Scientist: The target is a class I cytochrome c from a Verrucomicrobiota bacterium, with this sequence: MIMVLLGSALIAVSVEPESKEKWVAPGAEAQKKNPVAINDSSLAVGQKIYLQRCVGCHGRTGKGDGPDAADLGIHPAKLSDAAVQQQTDGELFWKVTVGKKPMPNYRSRLSPTDRWNVINYLRTLARR

The starting minibinder is: SKEEIIRRLLKRLRRSFRHFARELDQYSEELFQRFRAKLLEKLLKAKTPDEMEEVFFDEHAEMVLKIEEAAAEQARREGRQ

All structures and binding effects here are computed predictions rather than experimental measurements.

Does E54R improve recognition of the target?

Colleague: No, predicted recognition is about the same, so the starting design remains the current lead. Glu54, on binder helix 3, forms salt bridges with target Arg53 and Arg109. Arginine makes no lasting contact, which suggests those bridges are dispensable.

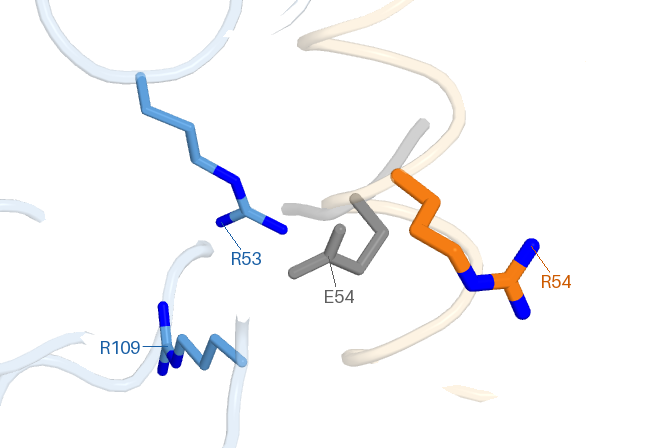
E54R beside target Arg53 and Arg109, with the old side chain gray, the new one orange and target residues blue. Only one of the repeated predictions is pictured each time, with dashes for its possible hydrogen bonds; the discussion ignores those that don't recur across predictions.

Scientist: Does A61Y make this a weaker binder?

Colleague: It is predicted to be stronger, and becomes the current lead. Ala61 on helix 3 rests against target Leu51 and Gln52, and the larger tyrosine also reaches Lys48, probably covering more of that helix. Elsewhere, binder Arg15 gains packing on target Pro67 and a salt bridge to Asp68, while binder His60 gains a hydrogen bond to the target's Leu51 backbone.

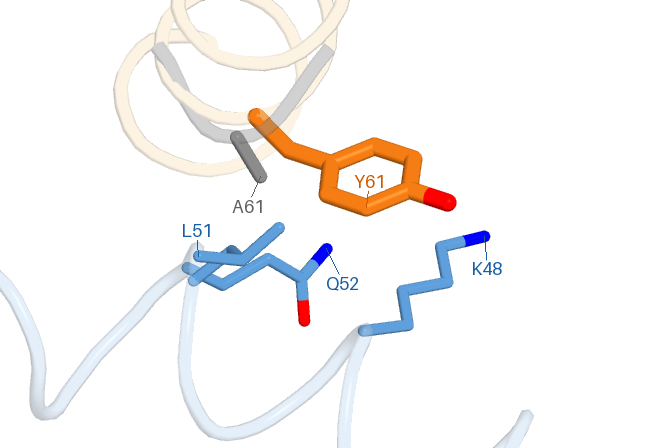
A61Y with target Lys48, Leu51 and Gln52.

Scientist: Would R12Y favour or disfavour binding?

Colleague: It strongly disfavours predicted binding, so the lead stands. Arg12 on helix 1 forms a salt bridge with target Asp68, and with tyrosine the binder has no reliable placement. Losing the charge pair, adding a bulky ring, or both could be responsible.

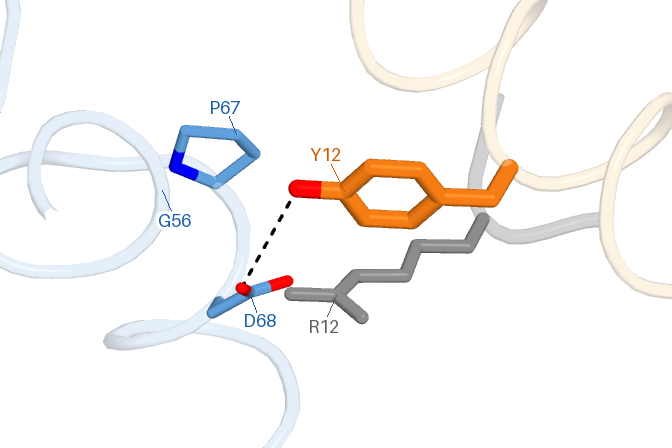
R12Y with target Gly56, Pro67 and Asp68.

Scientist: Is recognition better with F57Y?

Colleague: No, it is essentially unaffected in the model, and Phe57 stays. Either ring on helix 3 lies against target Gln52 and Arg53, so the hydroxyl seems to add little.

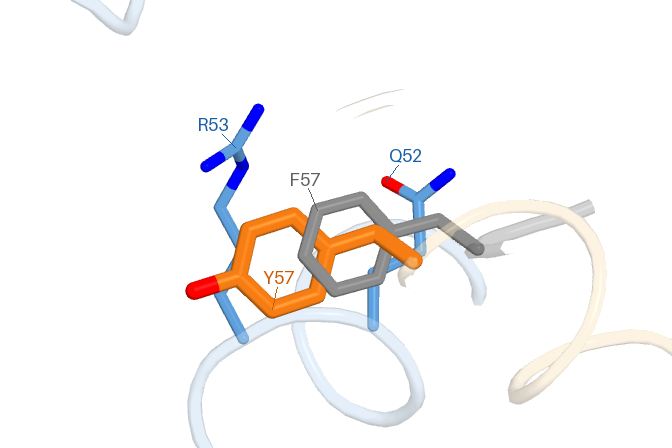
F57Y with target Gln52 and Arg53.

Scientist: I wonder whether E54W weakens binding.

Colleague: Yes, the mutant is predicted to be far weaker and is dropped. Glutamate's bridges to target Arg53 and Arg109 give way to an uncertain binding arrangement. Since arginine is tolerated here, tryptophan's rigid bulk is a likelier cause than the lost charge.

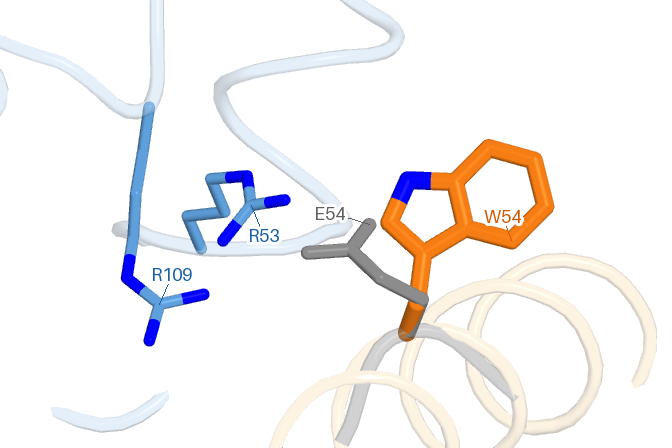
E54W overlaid on the earlier design's pose, with target Arg53 and Arg109.

Scientist: How does H60K affect binding?

Colleague: It neither favours nor disfavours computed binding, so His60 remains on helix 3. Histidine hydrogen-bonds to the backbone of target Leu51, and lysine to that of Gln52. One donor apparently stands in for the other.

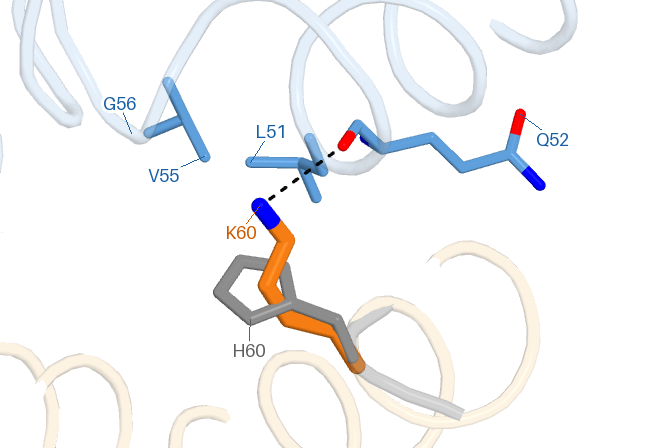
H60K with target Leu51, Gln52, Val55 and Gly56.

Scientist: Does E68K confer improved recognition?

Colleague: No, predicted recognition worsens sharply, and the lead is unchanged. Glu68 on binder helix 3 packs against target Arg60 and forms a salt bridge with it. With lysine, no dependable complex emerges, plausibly because like charges would face each other.

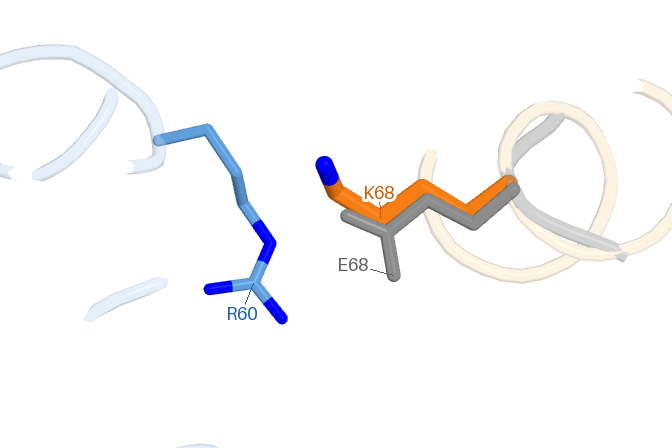
E68K overlaid on the earlier design's pose, with target Arg60.

Scientist: Is the F20L mutant a weaker binder?

Colleague: Yes, weaker by prediction, so Phe20 is kept. Its ring on helix 1 covers target Val55 and Pro67, whereas leucine only grazes target Arg60. The smaller side chain seems unable to span that nonpolar patch.

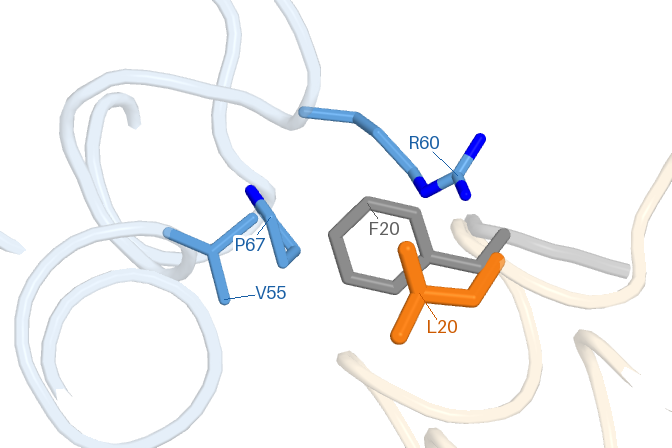
F20L with target Val55, Arg60 and Pro67.

Scientist: Does F57D help or hinder binding?

Colleague: It hinders modelled binding and is set aside. Aspartate still touches target Gln52, but trades the ring's packing on Arg53 for a salt bridge. That charge pair probably fails to repay the lost nonpolar contact and the cost of shedding water.

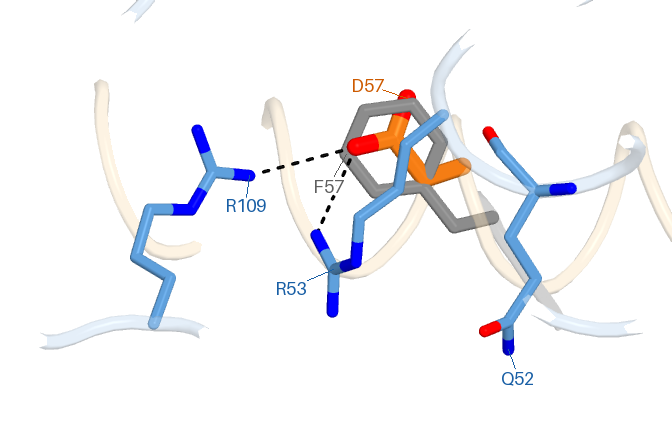
F57D with target Gln52, Arg53 and Arg109.

Scientist: Does F57L improve recognition?

Colleague: Yes, predicted recognition improves, making this mutant the current lead. Leucine packs against target Arg53 but gives up the ring's contact with Gln52. Also lost are binder Arg15's packing on target Pro67, binder Glu53's bridge to target Arg109, and binder His60's bond to the target's Leu51 backbone. The contacts don't explain the gain, though a compact hydrophobic side chain may fit better.

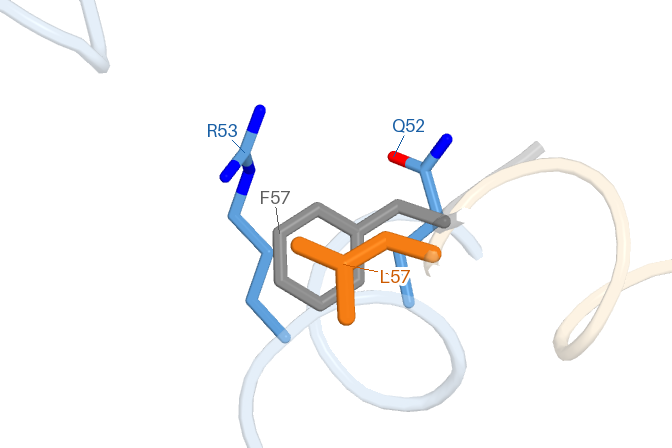
F57L with target Gln52 and Arg53.

Scientist: Might Q81R weaken binding?

Colleague: Predicted binding is equivalent, and the lead stays. Neither glutamine nor arginine at the binder's C-terminal end touches the target consistently.

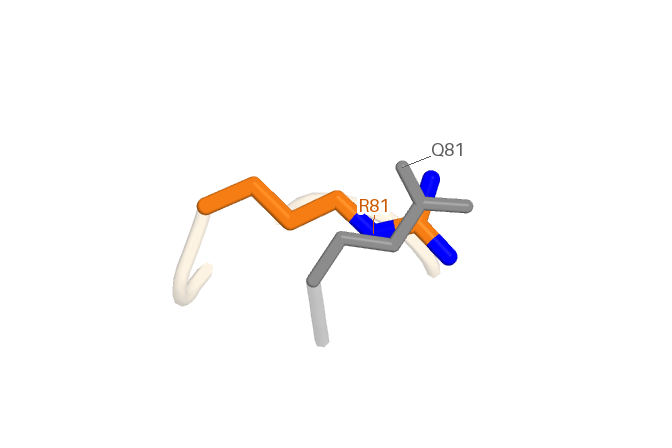
Q81R, with no target residue near enough to draw.

Scientist: Does D58Q favour or disfavour binding?

Colleague: Neither, according to the model, so Asp58 is retained. Both side chains on helix 3 hydrogen-bond to target Gln52, which suggests the contact needs no negative charge.

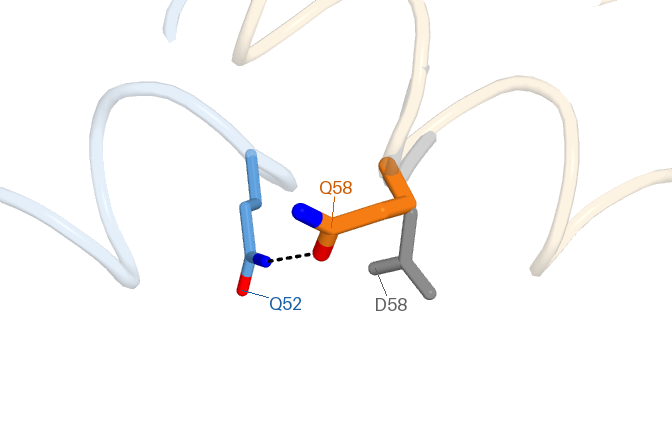
D58Q with target Gln52.

Scientist: Does L57N give better recognition?

Colleague: No, computed recognition worsens, and leucine stays. Asparagine touches target Gln52 instead of packing on Arg53. Together with the aspartate result, this suggests that short polar side chains are poor partners for the nonpolar stem of that arginine.

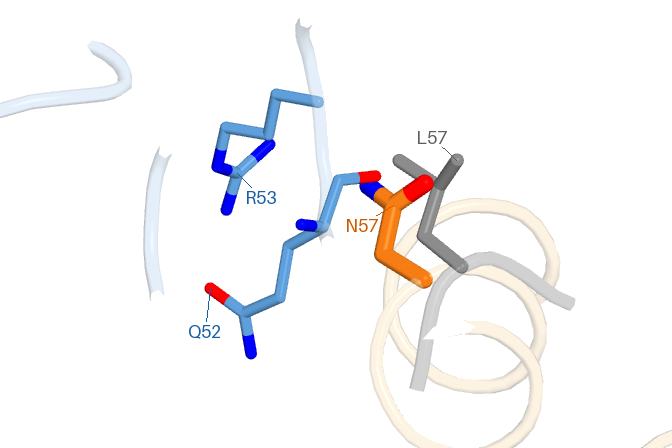
L57N with target Gln52 and Arg53.

Scientist: Would E68P make the binder weaker?

Colleague: No, it is expected to bind about equally well, and Glu68 remains. Proline loses the salt bridge and only brushes target Arg60, but the backbone of binder Val64 gains a hydrogen bond to that arginine. This may compensate, and lysine's effect may owe more to its positive charge than to the missing bridge.

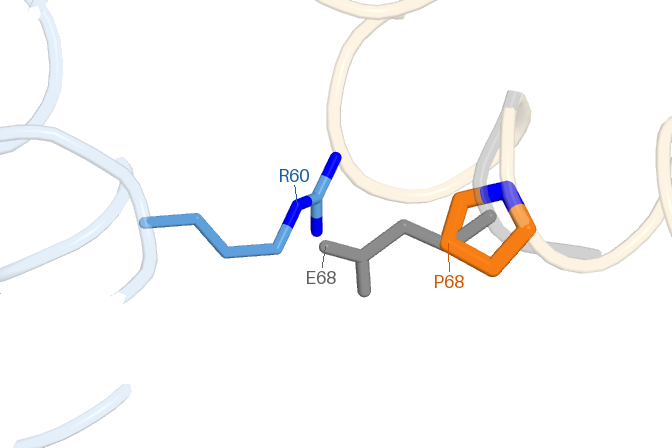
E68P with target Arg60.

Scientist: Which way does S16F move binding?

Colleague: It favours predicted binding and gives us a new lead. Ser16 on helix 1 hardly reaches target Pro67, while phenylalanine packs against Gly56, Pro67 and Asp68. Glycine's lack of a side chain probably leaves room for the ring. Binder His60 also gains hydrogen bonds to the backbone of target Leu51 and Gln52, plus packing on Gln52.

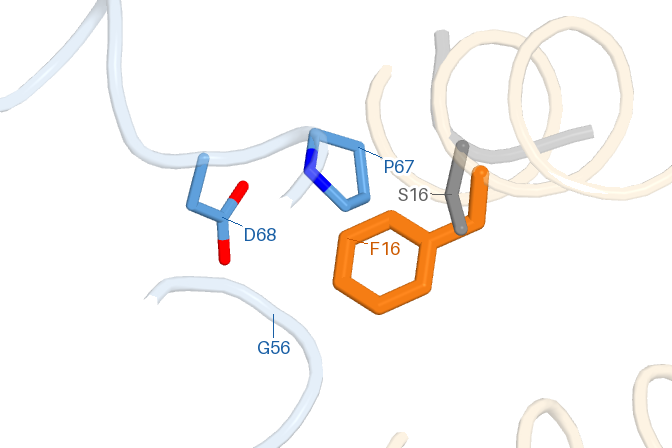
S16F with target Gly56, Pro67 and Asp68.

Scientist: Is recognition improved by F17Y?

Colleague: No, predicted recognition is much the same, so the substitution is not kept. Although it neighbours Phe16 on binder helix 1, neither ring makes lasting contact with the target.

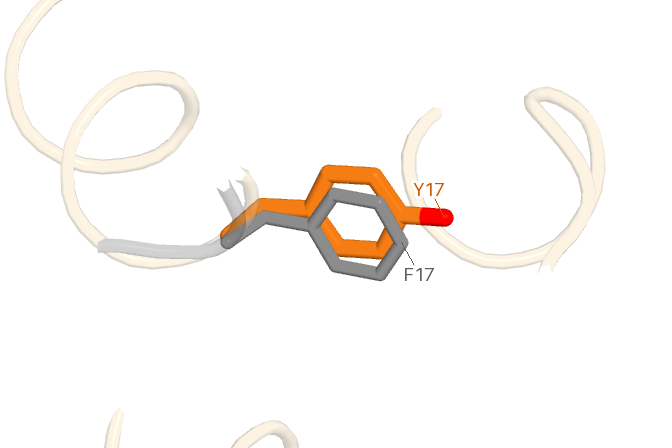
F17Y, with no target residue within drawing range.

Scientist: Does H60F weaken binding?

Colleague: Yes, it is modelled as weaker, and His60 stays. Phenylalanine packs on target Leu51, Gln52 and Val55 but cannot make histidine's hydrogen bonds to the backbone. Binder Tyr61 also loses its packing on target Gln52. New bridges from binder Glu53 to target Arg53 and Arg109, and a bond from the binder's Leu57 backbone to target Gln52, apparently don't compensate. With lysine tolerated earlier, this position seems to prefer a donor.

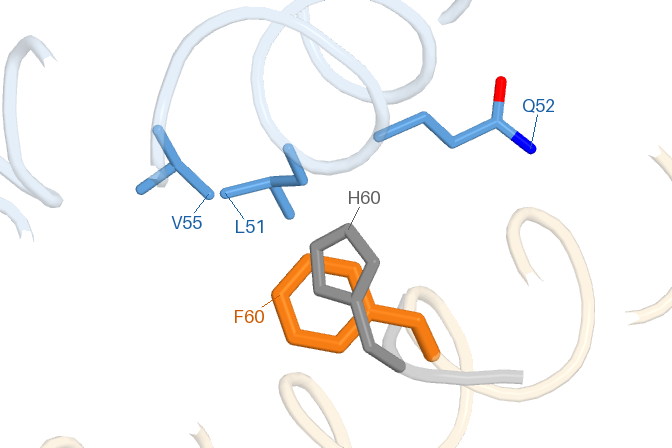
H60F with target Leu51, Gln52 and Val55.

Scientist: Which design comes out best overall?

Colleague: The one carrying S16F+F57L+A61Y. It is predicted to bind far better than the start, with a confidently modelled interface. Its sequence is: SKEEIIRRLLKRLRRFFRHFARELDQYSEELFQRFRAKLLEKLLKAKTPDEMEEVFLDEHYEMVLKIEEAAAEQARREGRQ

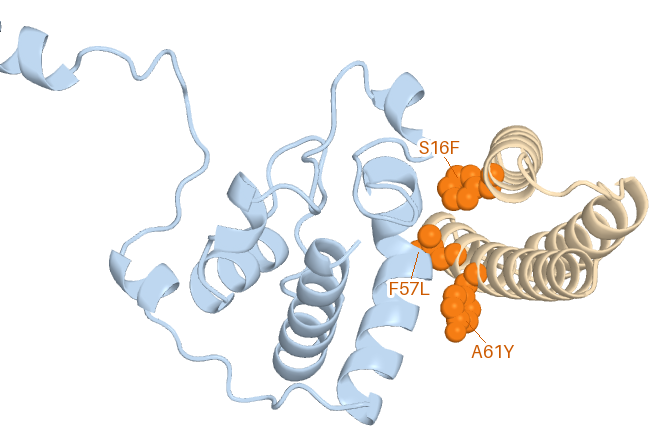
The final complex, with the target pale blue, the binder pale orange and side chains that differ from the start as orange spheres.

Scientist: What does this target want from a binder?

Colleague: On binder helix 1, the predictions favour aromatic rings at positions 16 and 20, covering target Val55, Gly56 and Pro67, with Arg12 paired to target Asp68. Binder Arg15, which bridges to target Asp68 and Asp71, and binder His19, against target Pro67, also contribute contacts, though neither is varied here.

On helix 3, they favour tyrosine at 61 against target Lys48, Leu51 and Gln52, leucine at 57 against Gln52 and Arg53, and a donor at 60 for the target backbone. Aspartate or glutamine serves at 58, while the salt bridges from binder positions 54 and 68 appear replaceable.

They argue against tyrosine at binder position 12, shrinking 20 to leucine, tryptophan at 54, short polar residues at 57, phenylalanine at 60, and a positive charge at 68 facing target Arg60.